# Mutating an antibody Fv against a Streptomyces helicase associated domain protein

The target is a helicase associated domain protein from Streptomyces, possibly a single domain of it: MQLLELFLHRHGRAPTARETLRVDGDTVQIGAWLAKARTKHRADGLPDEHASLVAALFDGDWTNDTAQPVALV

The starting Fv, numbered sequentially along each chain, is: VH: QVQLQQPGAELVKPGASVKLSCKASGYTFTKYIMNWVKQRPGQGLEWIGNIFVFSGSTNYNEKFKRKATLTVDTSSSTAYMQLSSLTSDDSAVYYCVRSEVPDAALRYWGQGTLVTVSA VL: DIVMTQAAPSVSVTPGESVSISCRSSKSVVEGGDLTLLYWFLQRPGQSPQLLIYRASDRASGVPDRFSGSGSGTAFTLRISRVEAEDVGVYYCLQGVELSQTFGAGTKLELK

A model of the two together, with the target as the first chain:
């Protein structure tokens, strides 16, 4: 959750499935995480609280691979 | 117009705490990171920490983890930094600074609050 | 934490001439191979700091093209051409690649 926020603030867009995030010298598979979260939510396997936190960062259906973050201006 | 309003000065006693405010206007408060920066008189800039306003998540410079606490009040679009156990080393100007998106650049600076710790 | 080193605490320059200010990081400040989270600021006397450069080389809005940034990985340079009196102040670099961000100690620009 916080790491997805960090990516959005650095890049202004959602990560693609292959994209990563550098955190204090480590490489985090943030794109793969988001892709898994989308798949899990489409299968009704993501807790509502987690789904709501992720959804709040996007304009429109966050499970769509082309979803964009909410307007930043 | 993005604006960050800070009180000009705070006079406090050693050992006390102070809660500095930063009132944001001209943008959607919850969509951005708020940062805090310290500058002692005649000295350089030190990054204290930031808060992701949407989630409330914080990151701190290790030097300030036991000194500063960052919070927000989204209903009033105000960021806060509480400084505890004040000493003369805490006498400084404290800036709030909003990051840009993308790139996270420290673009919008408040005018700073001068904290003076005096017996 | 990444240590940011500005080796020169001050530089002196004759008005109209050029000057370079260096900044080195103890680790790479690049994310994803293409995003360099390195920034430059100017603090003029009595003022809040002003963002000059982001992504190591991109000028912030309203910054004259006599300011240019360059460098890669761990070594960065801010170049100021045709220095003017308004350029006097302290220049800071900042890394934003770690969760805990760090400034360099600053380089004061003075006129001869």
């Amino acid at each position: 959750m916080q790491l997805l926020e960090l990516f959005l603030h650095r890049h202004g867009r959602a990560p693609t499935a292959r994209e990563t995030l550098r955190v204090d010298g480590d490489t985090v598979q943030i794109g793969a995480w988001l892709a898994k979260a989308r798949t899990k939510h489409r299968a009704d396997g993501l807790p509502d609280e987690h789904a709501s936190l992720v959804a709040a960062l996007f304009d429109g259906d966050w499970t769509n691979d082309t979803a964009q973050p909410v307007a930043l201006v | 117009q993005v604006q960050l309003q800070q009180p000009g000065a705070e006079l406090v006693k050693p050992g006390a705490s102070v809660k500095l405010s930063c009132k944001a206007s001209g943008y959607t408060f919850t969509k951005y990171i708020m940062n805090w920066v310290k500058q002692r008189p005649g000295q350089g800039l030190e990054w204290i920490g930031n808060i992701f306003v949407f989630s409330g998540s914080t990151n701190y410079n290790e030097k300030f983890k036991r000194k500063a606490t960052l919070t927000v009040d989204t209903s009033s679009s105000t960021a806060y930094m509480q400084l505890s156990s004040l000493t003369s080393d805490d006498s400084a100007v404290y800036y709030c600074v909003r990051s840009e998106v993308p790139d996270a650049a420290l673009r919008y600076w408040g005018q700073g609050t001068l904290v003076t710790v005096s017996a | 934490d990444i240590v940011m080193t500005q080796a020169a605490p001050s530089v002196s320059v004759t008005p109209g001439e050029s000057v370079s200010i260096s900044c080195r990081s103890s680790k790479s400040v690049v994310e994803g191979g293409d995003l360099t989270l390195l920034y430059w600021f100017l603090q003029r006397p009595g003022q809040s700091p002003q963002l000059l450069i982001y992504r190591a080389s991109d000028r912030a809005s309203g910054v004259p093209d006599r300011f240019s940034g360059s460098g890669s990985g761990t070594a960065f340079t801010l170049r100021i051409s045709r220095v003017e009196a308004e350029d006097v102040g302290v220049y800071y670099c900042l890394q934003g690649v770690e969760l805990s961000q760090t400034f360099g100690a600053g380089t004061k620009l003075e006129l001869k």

All structures and binding effects here are computed rather than measured, so they may be mistaken.

## VH Y32H and VL E98D

This variant is predicted to bind more tightly than the starting Fv. VH Y32 hydrogen-bonds to the backbone of target V73, whereas histidine only grazes target H9 and A71. VL D98, like the glutamate it replaces, sits near the negative charge of target D24. These contacts do not explain the gain. Both mutations are kept, making this design the parent sequence.

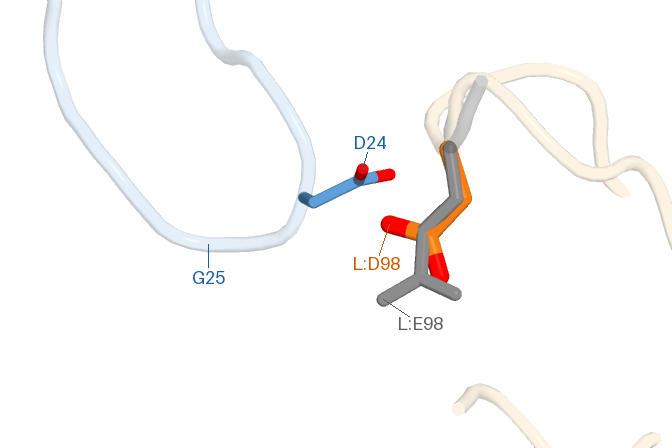
VL E98D is shown near target D24 and G25, with the old side chain gray, the new one orange and target residues blue. Each close-up shows one of several predicted models, with close polar atoms joined by dashes; the discussion ignores those that don't recur across predictions.

## VL E31D/G32S

E31D/G32S gives a predicted loss of affinity. VL E31 forms a salt bridge with target R10, hydrogen-bonds to H11 and the R22 backbone, and packs against R10 and L21. Here the shorter aspartate keeps only the salt bridge and the H11 bond. VL S32 adds a bond to the target T20 backbone, which may not make up the difference. Neither mutation is kept.

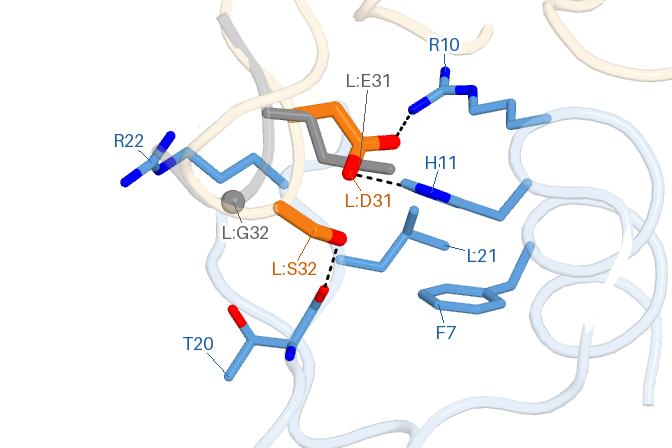
VL E31D/G32S is shown with target R10, H11, T20, L21 and R22.

## VH F54L/D103G and VL V97I

The predicted outcome is a gain of affinity, although each position keeps its contacts. VH L54 rests on target A56 and L57, VL I97 holds target R10 and R22, and VH G103 pairs with the backbone of target H9 and R10. Nearby, VH A104 gains a backbone bond to H9 and packs on R10, while VH P102 loses target H11. Glycine's flexibility may let CDR-H3 settle, but no mutation is tested alone. All three enter the parent sequence.

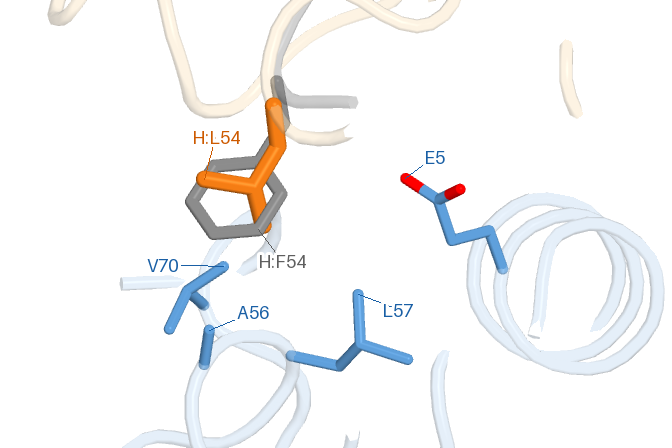
VH F54L is shown with target A56 and L57.

## VH F52S and VL G32S

Modelling this pair suggests poorer binding. VH F52 packs on target E5 and L6. Serine trades that packing for a hydrogen bond to E5, while VH S55 loses its own bond to E5. VL S32 bonds to target T20, so new hydrogen bonds evidently do not guarantee a better design. The parent sequence stays.

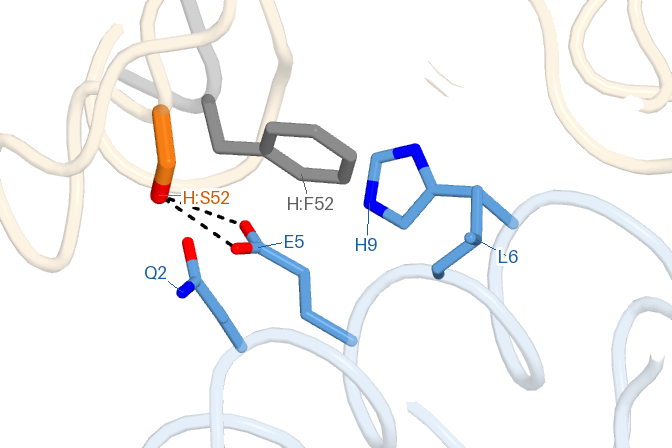
VH F52S is shown with target E5, L6 and H9.

## VH F52S/V101I and VL E31D

This variant is expected to bind about as tightly as the parent sequence. VH S52 again takes over the bond to target E5 from VH S55. VH I101 keeps valine's contacts with target H9, A71 and L72, and its extra carbon extends the packing to G12 and P69. VL D31 retains the salt bridge to target R10 but loses H11. Gains and losses may cancel, and nothing is carried forward.

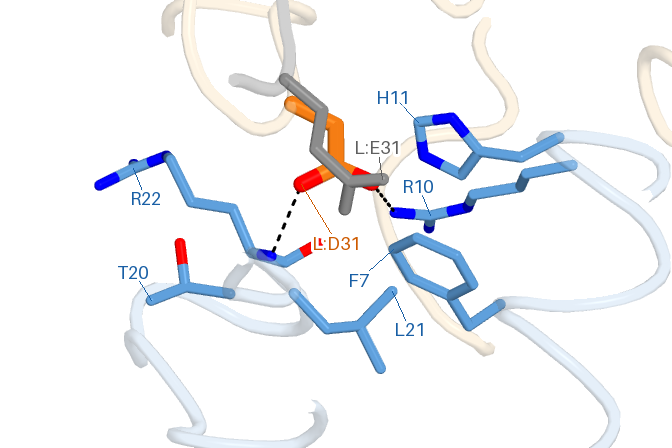
VL E31D is shown with target R10, H11, L21 and R22.

## VL E31R/G96F/S100L

E31R/G96F/S100L brings a large predicted loss of affinity. Arginine at VL 31 gives up the links to target R10 and H11 and puts a positive charge beside target R22. VL F96 keeps its backbone bond to R10 and adds packing on target L6, while VL L100 makes no lasting contact. Charge reversal between two arginines is the likeliest cause. The design is dropped.

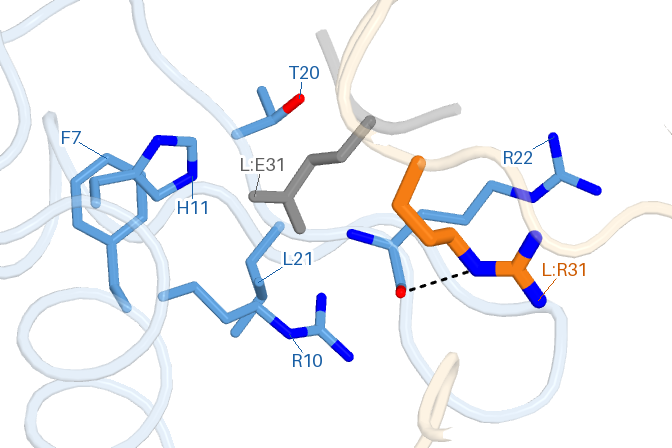
VL E31R is shown with target R10, H11 and R22.

## VH H32Y/L54R and VL I97V

Here the prediction is a loss of affinity. VH Y32 leaves target A71 to bond with the backbone of L72 and V73, and VL V97 keeps the same contacts as isoleucine. VH R54 only brushes target A56 and L57, where leucine packs. A charged side chain probably suits that nonpolar patch poorly, though the two reversions may contribute. The parent sequence is unchanged.

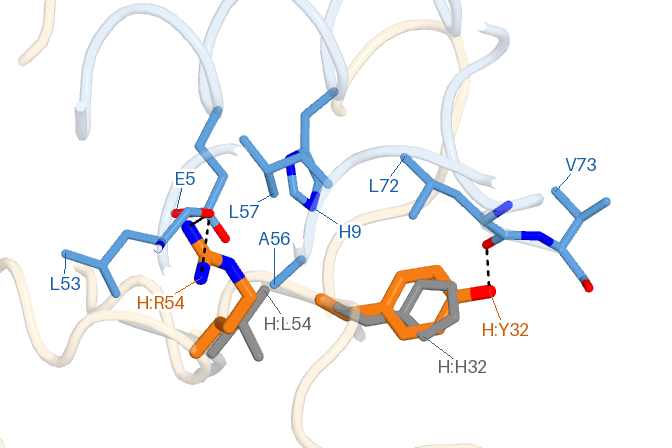
VH H32Y/L54R is shown with target A56, L57, L72 and V73.

## VH K31F and VL V29W/E31Y

Modelling these mutations suggests much poorer binding, and no reliable complex emerges. In the parent sequence, VH K31 packs on target V70 and VL V29 grazes target R22. Tyrosine at VL 31 cannot supply the salt bridge to target R10, and the added rings may crowd the interface, but there are no trustworthy contacts to check. None is kept.

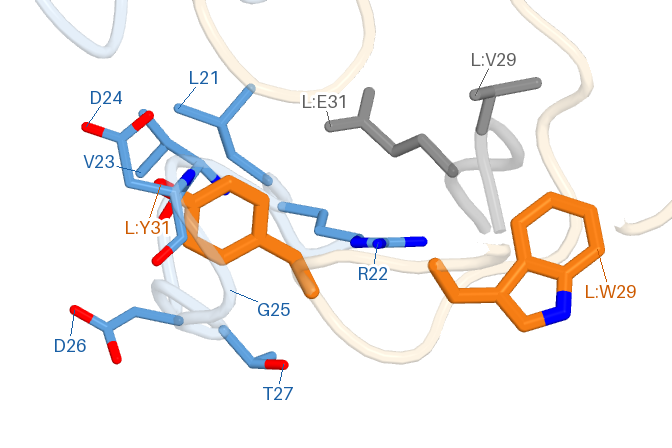
VL V29W/E31Y is laid onto the parent sequence's pose beside target L21, R22 and V23.

## VH L54R/V101F/G103I

This variant is predicted to bind far less tightly. VH R54 now forms a salt bridge with target E5, but VH S55 loses its bond there. VH F101 reaches target L8, G12 and P69 while leaving A71. VH I103 keeps the backbone bond to target H9 and loses the one to R10. Bulkier side chains may push CDR-H3 out of its backbone pairing. The design is set aside.

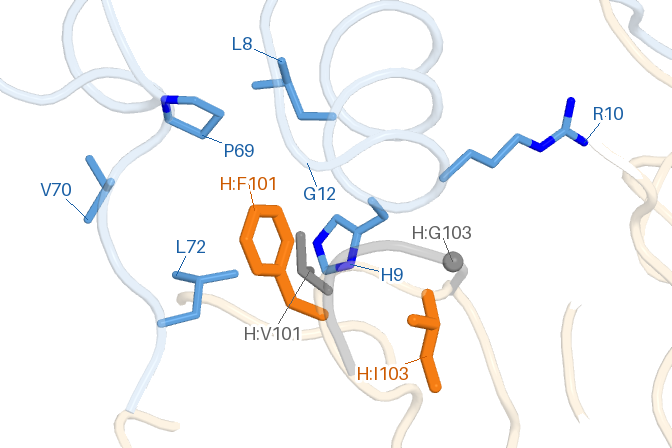
VH V101F/G103I is shown with target L8, H9, R10, G12 and L72.

## VH I33D/F52L and VL L37F

This combination gives a large predicted loss, with no dependable binding pose. In the parent sequence, VH I33 packs on target H9, VH F52 on E5 and L6, and VL L37 on R10. Aspartate at VH 33 would replace nonpolar packing with a negative charge near target E5, a plausible but untested cause. The parent sequence stands.

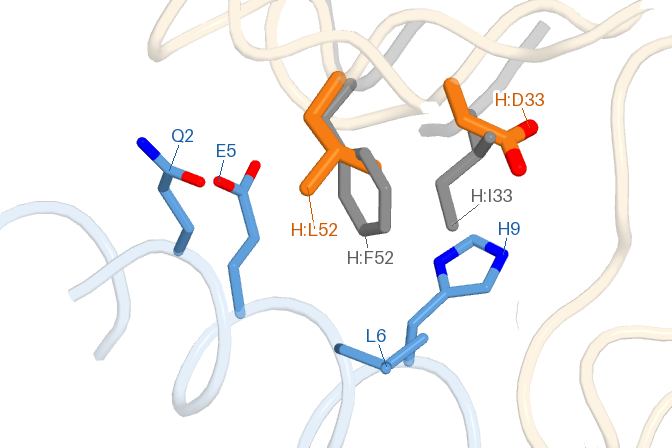
VH I33D/F52L is shown with target E5, L6 and H9.

## VH L54F and VL L35V/L99M

The computed outcome is lower affinity. VH F54 covers target A56 and L57 as leucine does. VL M99 keeps its hold on target V23 and D24 and also reaches Q2 and L6. However, the shorter VL V35 retains target H11 but loses R10, and VH H32 and V101 both lose target A71. These losses may outweigh methionine's reach. Nothing is retained.

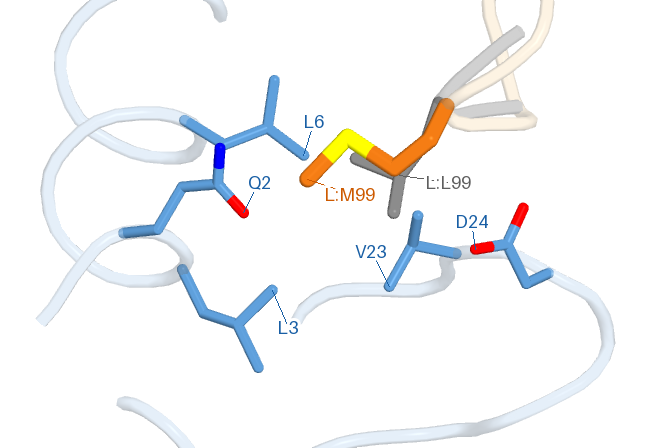
VL L99M is shown with target Q2, L6, V23 and D24.

## VL E31D/G32S on the updated parent sequence

Modelling this pair now suggests essentially unchanged binding. VL D31 keeps the salt bridge to target R10, the bonds to H11 and the R22 backbone, and the packing on L21. VL S32 again bonds to target T20. Against the earlier loss, this suggests that aspartate can stand in for glutamate in some backgrounds. The parent sequence remains.

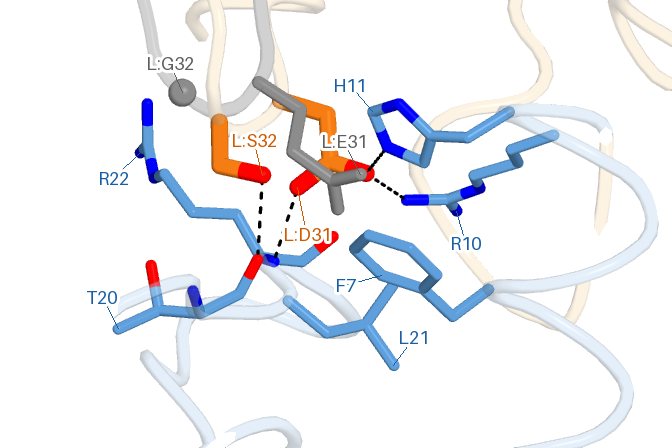
VL E31D/G32S is shown with target R10, H11, T20, L21 and R22.

## VL S28R/D98R/L99D

This variant is expected to bind far more weakly. VL R28 loses serine's bonds to target R22. VL R98 escapes the like charge of target D24 only to meet that of R22, though its backbone bonds to R10. VL D99 gives up leucine's packing on target V23 and D24 and its backbone bond to D24. VL V30 and E31 also release R22, so the grip on this strand appears to unravel. All three are discarded.

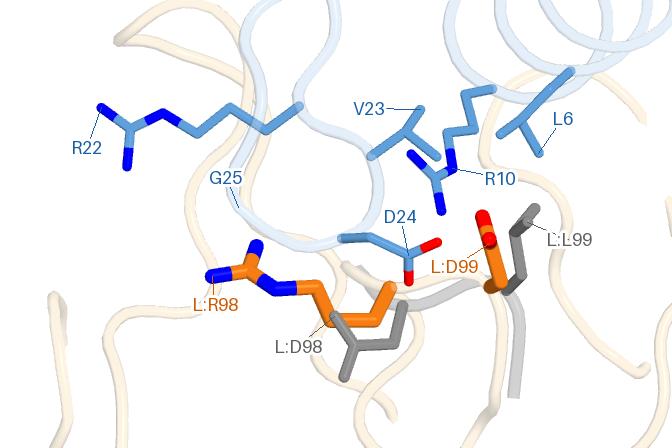
VL D98R/L99D is shown with target R10, R22, V23 and D24.

## VH L54F/G103N and VL V29R

These mutations give a large predicted drop in affinity, yet their own contacts hardly change. VH F54 packs on target A56 and L57, VH N103 pairs with the target H9 and R10 backbone, and VL R29 grazes target R22. Around it, VL S28 and V30 lose backbone bonds to R22, and VL E31 loses target H11. An arginine near R22 may unsettle CDR-L1. The design is not kept.

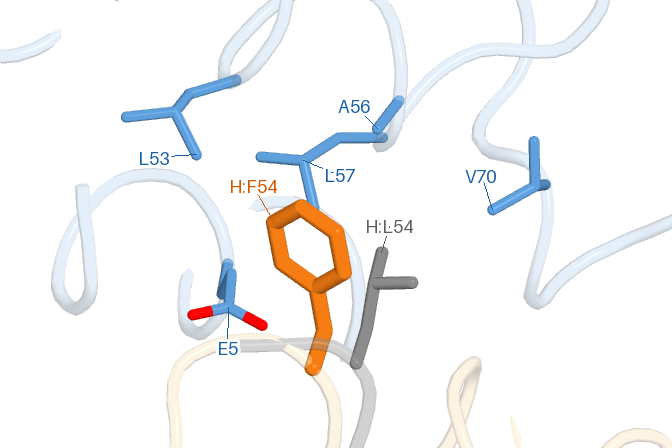
VH L54F is shown with target A56 and L57.

## VH F52S/N59P/V101I

For F52S/N59P/V101I, the predicted outcome is higher affinity. VH I101 again extends packing to target G12 and P69. VH S52 bonds to target E5, this time with VH S55 keeping its bond too, and VH I33 packs against E5. VH P59 gives up asparagine's bond to target Q2. Proline might hold CDR-H2 in a helpful shape, but the earlier F52S/V101I design also carried VL E31D, so its role is not isolated. This becomes the parent sequence.

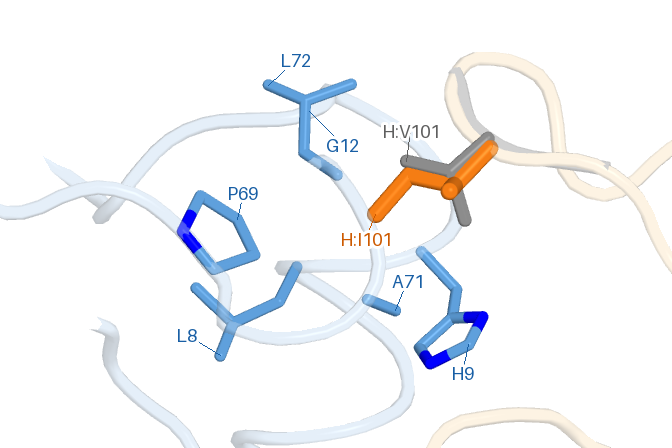
VH V101I is shown with target H9, G12, P69, A71 and L72.

## VL V29Y/V30W/E31T

Modelling V29Y/V30W/E31T suggests much weaker binding and finds no credible pose. Threonine at VL 31 removes the charge that pairs with target R10. The two rings may also disturb the loop where VL V30 bonds through its backbone to target R22. The mutations are left behind.

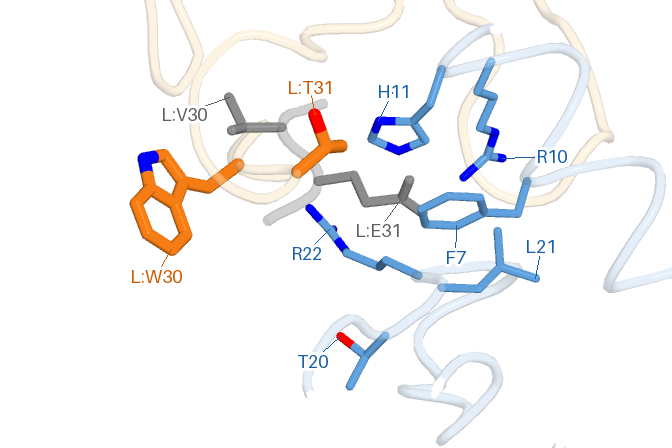
VL V30W/E31T is laid onto the parent sequence's pose beside target R10, H11 and R22.

## VL V29Y/I97F/D98L

This variant is predicted to bind much less tightly, again without a reliable complex. In the parent sequence, VL I97 contacts target R10 and R22, and VL D98 bonds to the target D24 backbone despite their like charges. Leucine cannot make a side-chain hydrogen bond, and rings at VL 29 and 97 may crowd R22, though the cause remains uncertain. The parent sequence is kept.

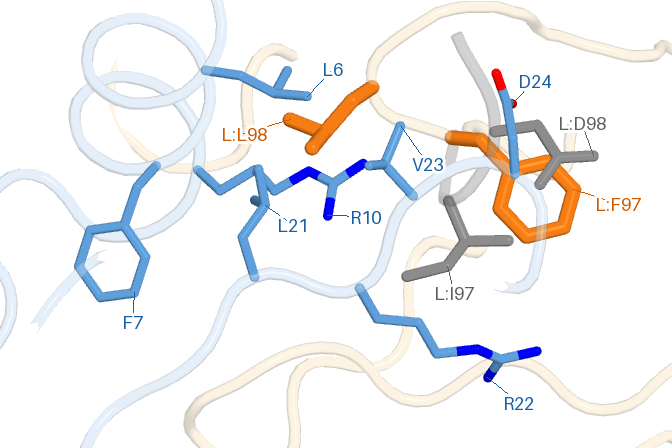
VL I97F/D98L is laid onto the parent sequence's pose beside target R10, R22 and D24.

## What this target wants from a binder

The best design carries VH Y32H/F52S/F54L/N59P/V101I/D103G and VL V97I/E98D. Its interface is modelled with confidence, and it is predicted to bind far better than the starting Fv.

Its sequence is: VH: QVQLQQPGAELVKPGASVKLSCKASGYTFTKHIMNWVKQRPGQGLEWIGNISVLSGSTPYNEKFKRKATLTVDTSSSTAYMQLSSLTSDDSAVYYCVRSEIPGAALRYWGQGTLVTVSA VL: DIVMTQAAPSVSVTPGESVSISCRSSKSVVEGGDLTLLYWFLQRPGQSPQLLIYRASDRASGVPDRFSGSGSGTAFTLRISRVEAEDVGVYYCLQGIDLSQTFGAGTKLELK

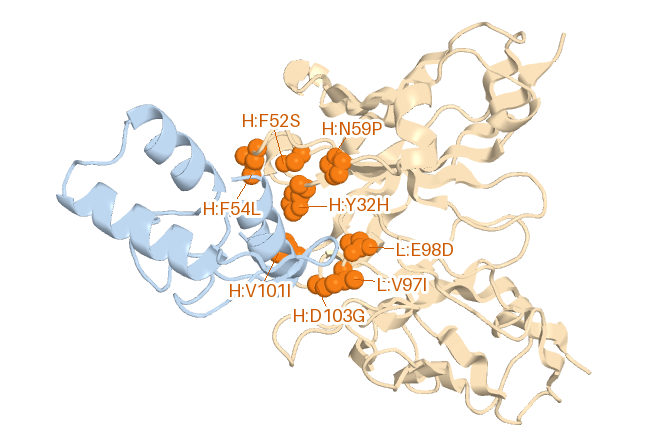
The final complex is shown with the target pale blue, the Fv pale orange and side chains that differ from the start as orange spheres.

The predictions favor an acidic residue at VL 31, most consistently glutamate, facing target R10 and H11, with leucines at VL 35 and 37 packing on R10. They favor preserving the backbone bonds from VL 28 and 30 to target R22, VL 96 and 97 to R10, and VL 99 to D24, with a nonpolar side chain at VL 99 against V23.

On VH, they favor glycine at 103, where CDR-H3 pairs with the target H9 and R10 backbone. Medium aliphatic side chains suit VH 33 against target H9, VH 101 between H9 and L72, and VH 54 against L57. Serines at VH 52 and 55 suit target E5, particularly when both bond to it.

The predictions disfavor arginine near target R10 and R22 or at VH 54, loss of the VL 31 charge, and large rings at VL 29 to 31. Because every design changes several residues, these preferences are inferences from combinations.